# A nanobody against a DUF1330 domain

A methionine, with its flexible, oily side chain, sits on a helix of the target, a DUF1330 domain-containing protein from Alphaproteobacteria. Strands and loops beside it complete the site. All structures and binding effects here come from computation, and none has been measured.

Target: MAAYLVARAHLTDMAKFQHYAENVPEVMKKYGGKPIARDPEKITLEGDEQPGLVAVFEFPDRDAVVAFYNDPAYQVLKASREGAGTLHLVAVSGV

Starting nanobody: QVQLQESGGGLVQAGGSLRLSCAASGNTRSIYIIGWYRQAPGKEREFVAAINTDGITSYADSVKGRFTISRDNAKNTVYLQMNSLKPEDTAVYYCASLFGDYWGQGTQVTVSS

Backbone model:
């Protein structure tokens, strides 16, 4: 059963984000992760408009999302984006 | 699909100026972050500048005060104004999206002394 990493990000220092953005795809692929939606311009259908982007990545299962997040290579990349902005990451199972 | 196309490169004397353009086509949606990168012969590609859809900008230390990035969302075009050019600014300049999903083919900038 597929699972999803849902990311919301508002970036205020793009220079600090570049290394992370360039290298995360390679780590994500190790766990079968791939982008399935990352519309940088979103449409607010209800509620207050929120700045930034939303991205959704599909993984084979929720354990794969967690394994990706805990991979030492990912954690180094996560540290490299300190101060780049606000990021919220959640993993959810598909139905 | 989105395609990114650079233009405005060329040969210029030190102290001169150039304006690069990066036009996005294909997809009508705005890309949240577009950046400029450069690669000199024998060197790794390096970050130059980026701008998001909110107009927030970031610059590499080596170009601060000399380069200005700007964005025209109606034209899906990002500009890099390069002033006070130095020979070490000589490189192929690329525009690219935040996640590296879209890259231009590059435009050559050559700064002669």

Numbering runs sequentially along each chain, without an antibody scheme. Substitutions are always in the binder, and each mutant is compared with its parent, the best design so far.

## The binder's loops and the target's M14

What does Y102V do in CDR3, where the tyrosine has no steady hold on the target? The mutant is a poorer predicted binder. It has no reliable pose, and contacts do not explain why.

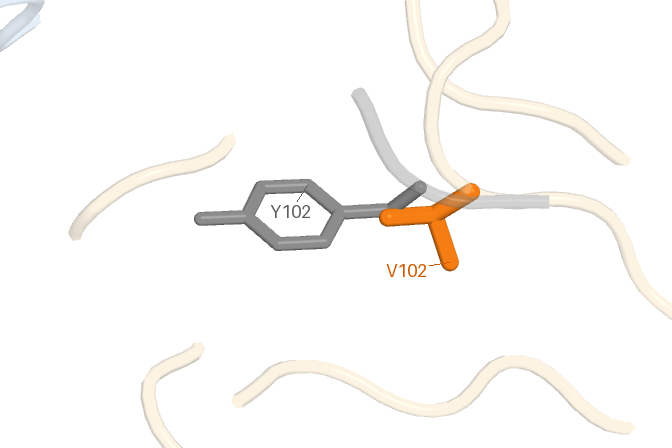
Y102V, with no target residue near enough to draw; close-ups show old side chains in gray, new ones in orange and target residues in blue. Throughout, dashed lines are the polar contacts of just the one model drawn; the text follows the consensus of the predictions, so the two can differ.

Does I33V matter, trimming a CDR1 side chain that rests on the target's L11 and M14? Predicted binding is about the same. Valine keeps M14 but loses L11, so that contact seems dispensable.

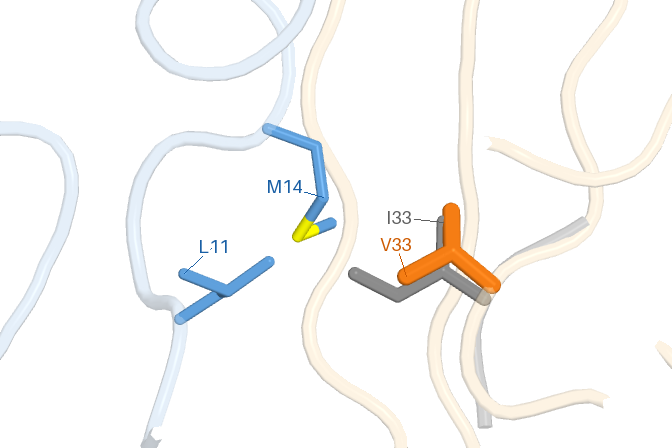
I33V beside the target's L11 and M14.

What about R29Q with L98I, where the arginine grazes the target's E41 and the leucine lies against its L11 and F17? The pair is a predicted draw. Q29 hydrogen-bonds through its backbone to E41, while I98 meets M14 and F17, trading one hydrophobic neighbour for another.

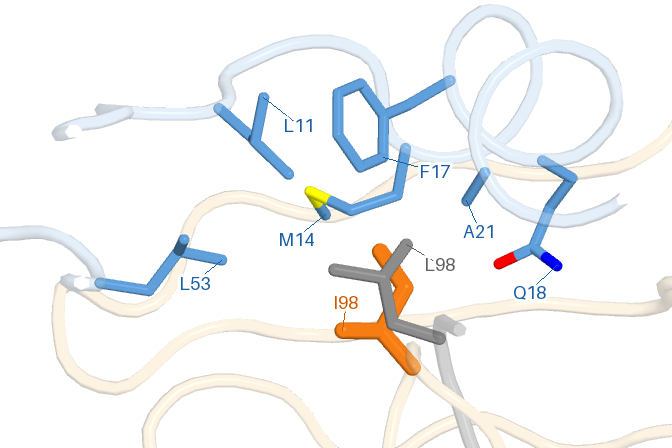
L98I among the target's L11, M14, F17 and L53.

How do S30L and N52I fare? The serine's backbone hydrogen-bonds to the target's E41, and the asparagine bonds to the backbone of its L11 and touches M14. The result is a predicted loss, with an uncertain pose. Isoleucine cannot supply asparagine's side-chain hydrogen bond, though either substitution could be responsible.

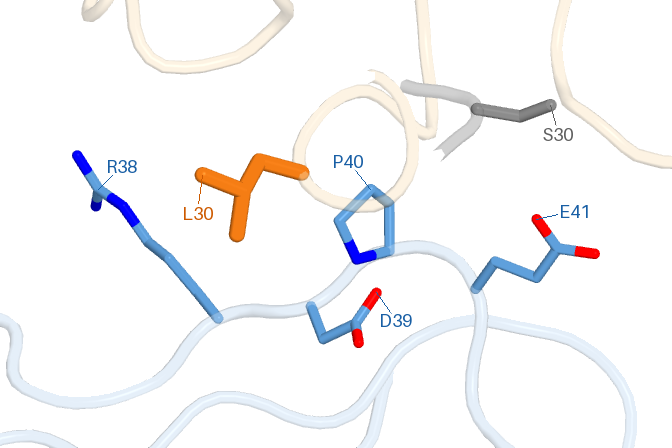
S30L laid onto the parent's pose, near the target's R38 to E41.

And if S30L comes with I31L, whose isoleucine only brushes the target's P40? This too is a poorer predicted binder, with no clear placement. S30L is common to both losses, which makes it suspect without isolating it.

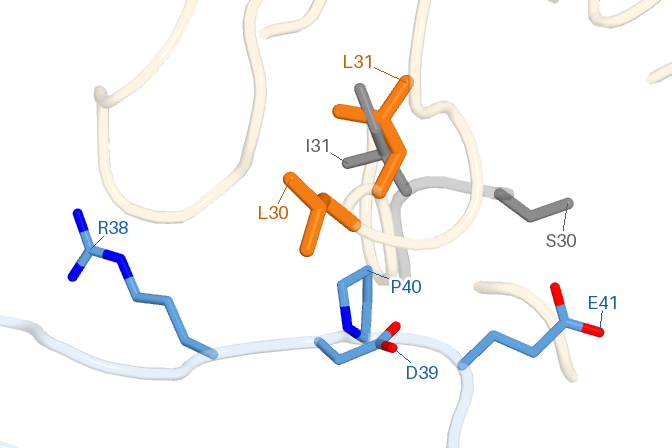
S30L and I31L laid onto the parent's pose, near the target's R38 to E41.

What happens with I31Y, D54Y and F99L together? I31 skims the target's P40, D54 hydrogen-bonds to its H10, and F99 leans on its R38 and L53. Predicted binding falls, and the complex is poorly defined. Added bulk or the loss of the ring at 99 might be the cause.

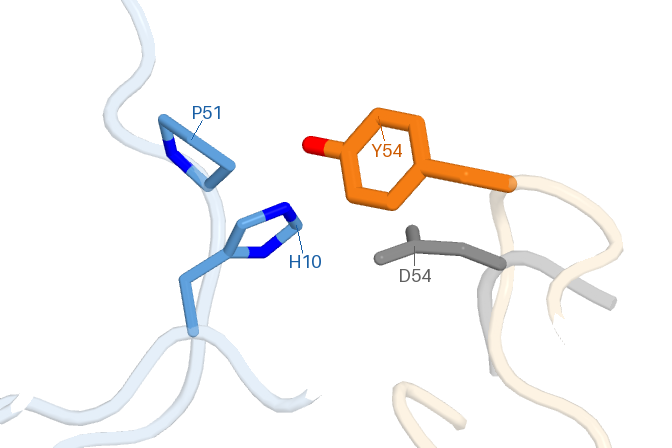
D54Y near the target's H10 and P51.

Suppose D54E lengthens the acid bonded to the target's H10, while L98I reshapes the leucine on its L11 and F17? This is a large predicted gain, and the mutant becomes the parent. E54 keeps the hydrogen bond and also nestles against H10, I98 meets M14 and F17, and the binder's F99 reaches F17 too. Glutamate's extra reach and closer hydrophobic packing may both help, but neither substitution is tested alone.

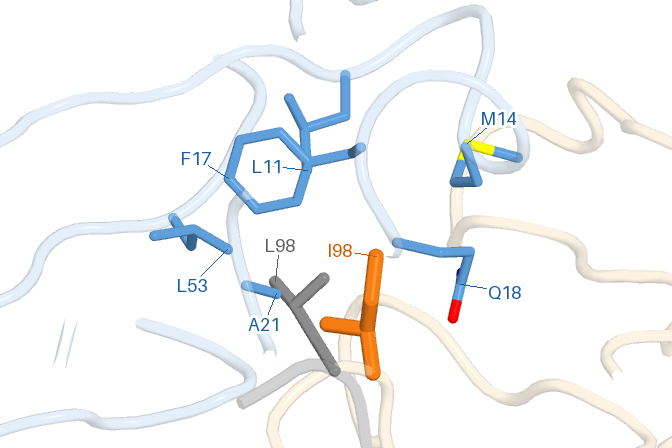
L98I with the target's L11, M14, F17 and L53.

What does R29F make of arginine's glancing contact with the target's E41? It yields a better predicted binder and is carried forward. The ring settles on the target's P40, and the binder's S30 pairs backbone to backbone with E41, although its I31 and Y32 give up contacts with P40. Aromatic rings sit well on proline, which may explain the gain.

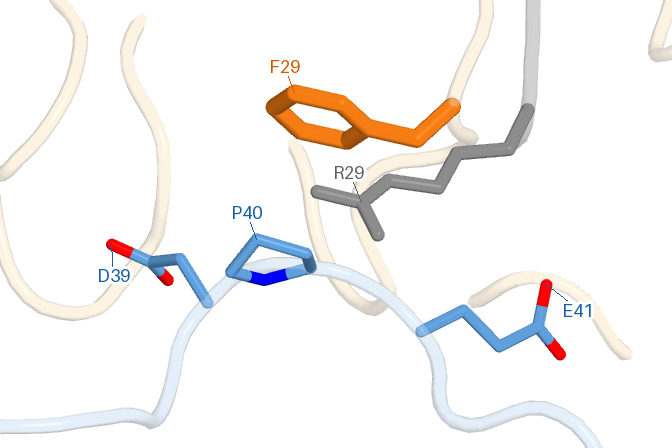
R29F beside the target's D39, P40 and E41.

## Around the target's L11 and M14

How does A50Y behave in CDR2, where alanine touches the target's M14? It brings a large predicted loss and no trustworthy pose. There is probably too little room for a ring so close to the methionine.

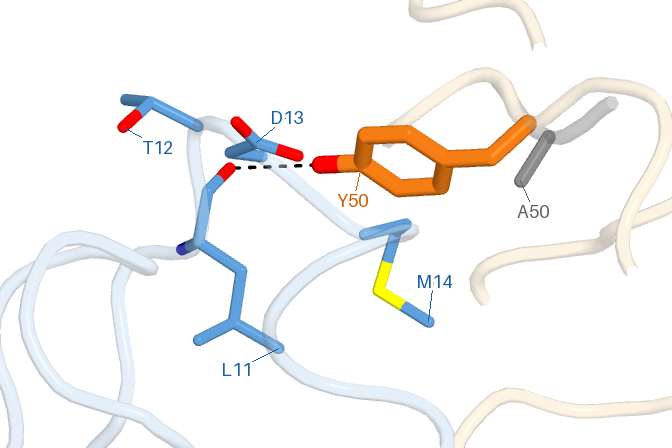
A50Y against the target's L11 to M14.

What of Y32W? The tyrosine hydrogen-bonds to the backbones of the target's L11 and D39 and lies on its G52 and L53. The mutant is a far poorer predicted binder, without a dependable pose. Tryptophan is wider and lacks the hydroxyl, so it likely cannot reproduce tyrosine's fit and bond to L11.

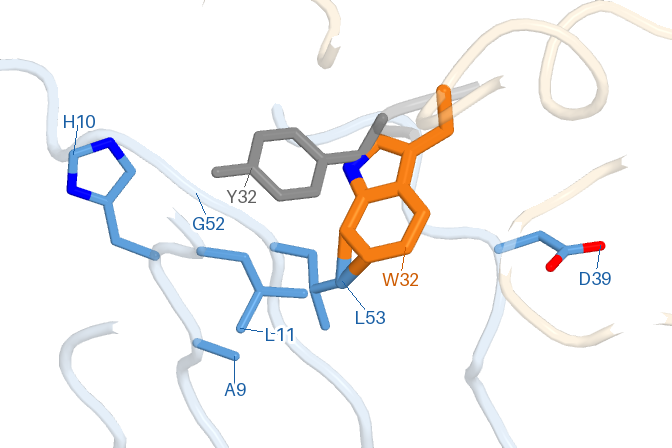
Y32W near the target's L11, D39, G52 and L53.

What follows when Y32R replaces that tyrosine, I33A shortens the side chain on the target's L11 and M14, and S97V removes a serine hydrogen-bonded to its D39? Predicted binding drops sharply, and the pose shifts. R32 forms a salt bridge with the target's E41, A33 scarcely reaches M14, and V97 rests on P40. The new charge pair apparently cannot make up for the combined losses.

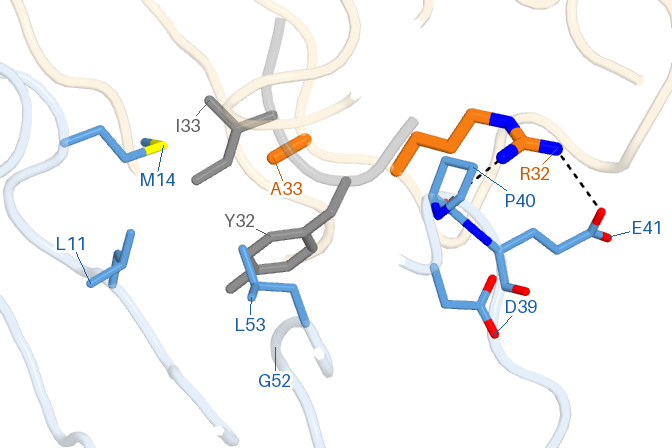
Y32R and I33A with the target's L11, M14, E41 and L53.

How does A50Y combine with I33V, given that both original residues touch the target's M14 and I33 also reaches L11? The predicted loss is large, and the placement unresolved. Since A50Y alone behaves similarly, the tyrosine is the likely cause, and trimming position 33 offers no rescue.

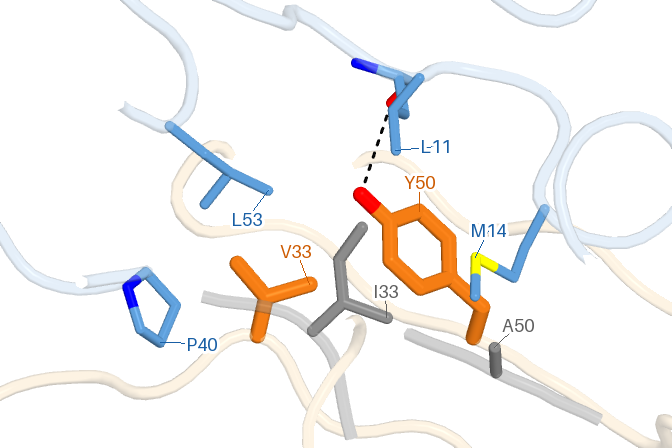
I33V and A50Y near the target's L11, M14, P40 and L53.

## The target's helix and the stretch from R38

What comes of S58N, I98G and D101Y? S58 hydrogen-bonds to the backbone of the target's M14, I98 contacts its M14 and F17, and D101 makes a salt bridge with its R38. They give a much poorer predicted binder. N58 bonds to the T12 and M14 backbones, but G98 holds nothing steadily and Y101 merely lies against R38. Losing both hydrophobic packing and a charge pair plausibly outweighs the added bond.

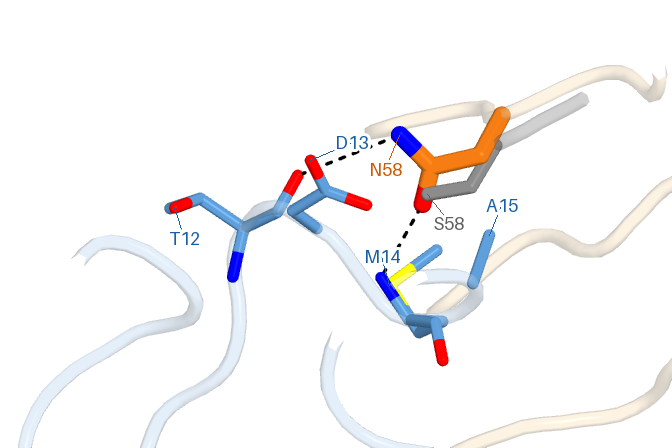
S58N beside the target's T12 to A15.

What does S30P do where serine pairs its backbone with that of the target's E41? The outcome is a predicted loss. P30 just grazes P40, while the binder's T28 and F29 take up backbone bonds to E41. Proline lacks an amide hydrogen and restricts the backbone, which may force a less favorable loop shape.

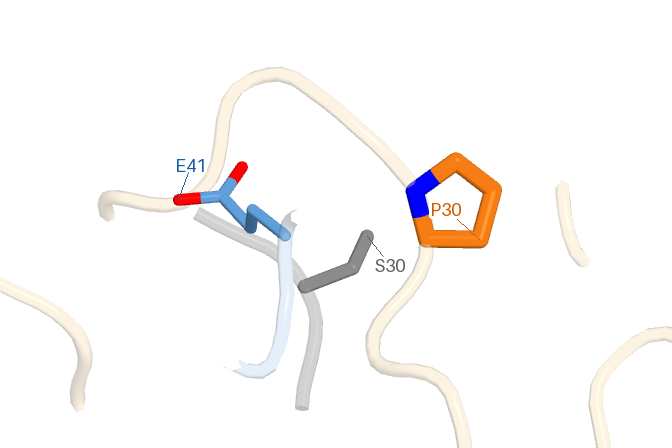
S30P near the target's E41.

How about N52A, I56V and F99W? N52 bonds to the backbone of the target's L11, I56 touches its T12, and F99 sits among its F17, R38, D39 and L53. The mutant is a far poorer predicted binder, with no convincing pose. A missing hydrogen bond or an oversized ring could each contribute.

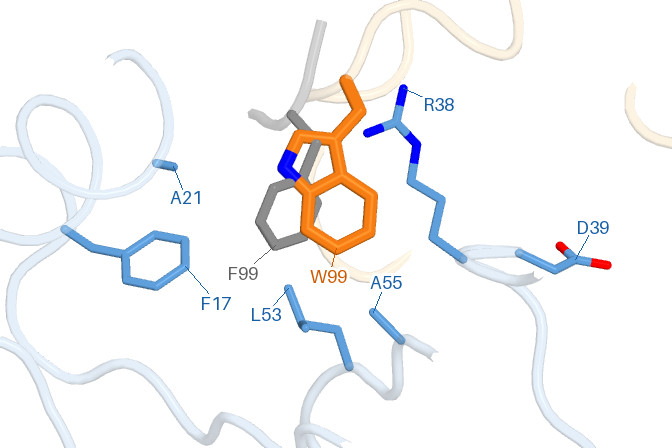
F99W among the target's F17, A21, R38, D39, L53 and A55.

What if I98D puts an acid where isoleucine meets the target's M14 and F17? A large predicted loss follows. D98 gains a salt bridge with the target's R38 but leaves both hydrophobic partners, suggesting that packing is worth more here than charge pairing.

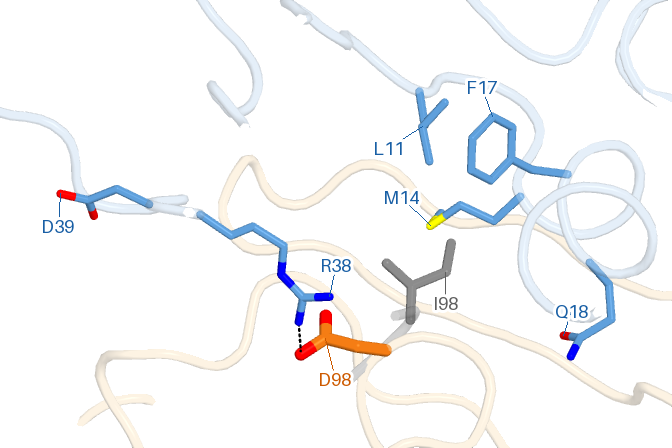
I98D with the target's M14, F17, R38 and D39.

And what of I98K at that same spot, alongside S30H at the serine bonded to the target's E41? Predicted binding is far weaker, and the pose is in doubt. Lysine may suit the oily patch as poorly as aspartate does, though the histidine could share the blame.

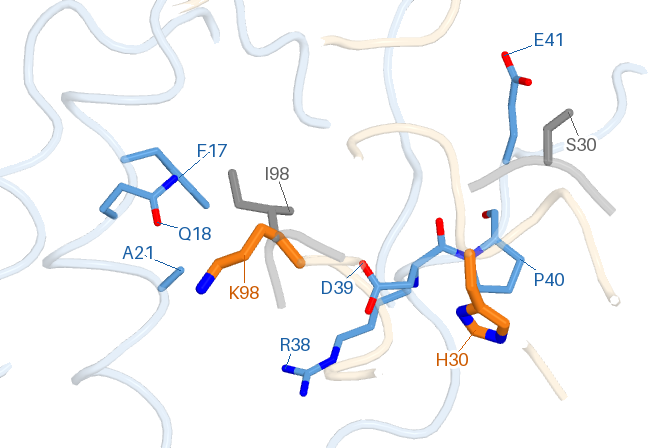
I98K and S30H laid onto the parent's pose, near the target's F17, R38 and E41.

Where do F29Q, I33V and S58T lead? F29 rests on the target's P40, I33 on its L11 and M14, and S58 touches M14 and bonds to its backbone. The mutant is a better predicted binder and becomes the parent. Q29 hydrogen-bonds to the target's T44 and lies along K42, I43 and E49. V33 keeps M14, and T58 retains the backbone bond while adding A15. The binder's V2 now meets P40 and E41, as S30 loses its bond to E41. Broader contact may explain the gain, but no single substitution can claim it.

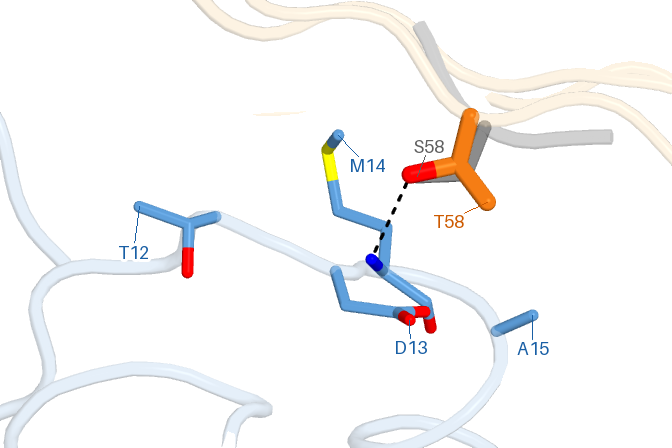
S58T beside the target's T12 to A15.

## What this target wants

That last mutant is the overall best, a far better predicted binder than the start, with a confidently modelled interface. It carries R29Q, I33V, D54E, S58T and L98I.

Final nanobody: QVQLQESGGGLVQAGGSLRLSCAASGNTQSIYVIGWYRQAPGKEREFVAAINTEGITTYADSVKGRFTISRDNAKNTVYLQMNSLKPEDTAVYYCASIFGDYWGQGTQVTVSS

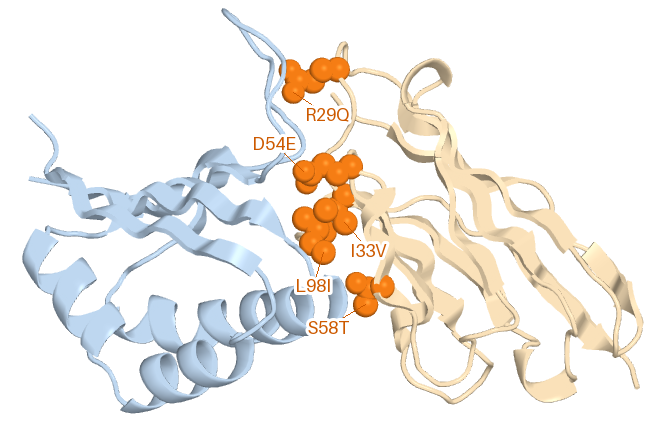
The final complex, with the target in pale blue, the binder in pale orange and side chains that differ from the start as orange spheres.

The predictions favor compact hydrophobic side chains around the target's M14 and F17: alanine at binder position 50, valine or isoleucine at 33, and isoleucine or leucine at 98. They favor keeping Y32, which bonds to the target's L11 backbone and covers G52 and L53. F99, between the target's helix and strands, also looks worth keeping, though it is only changed alongside other positions.

Among polar contacts, the best model uses binder N52 for the target's L11 backbone, E54 for H10, T58 for the M14 backbone, Y37 for Q18 and D101 for R38. Position 29 is more permissive, with phenylalanine reaching the target's P40 or glutamine its T44.

The predictions disfavor a large ring at 50, tryptophan at 32, charge at 98, proline at 30 and valine at 102. A new salt bridge does not appear to repay the loss of well-fitted hydrophobic packing.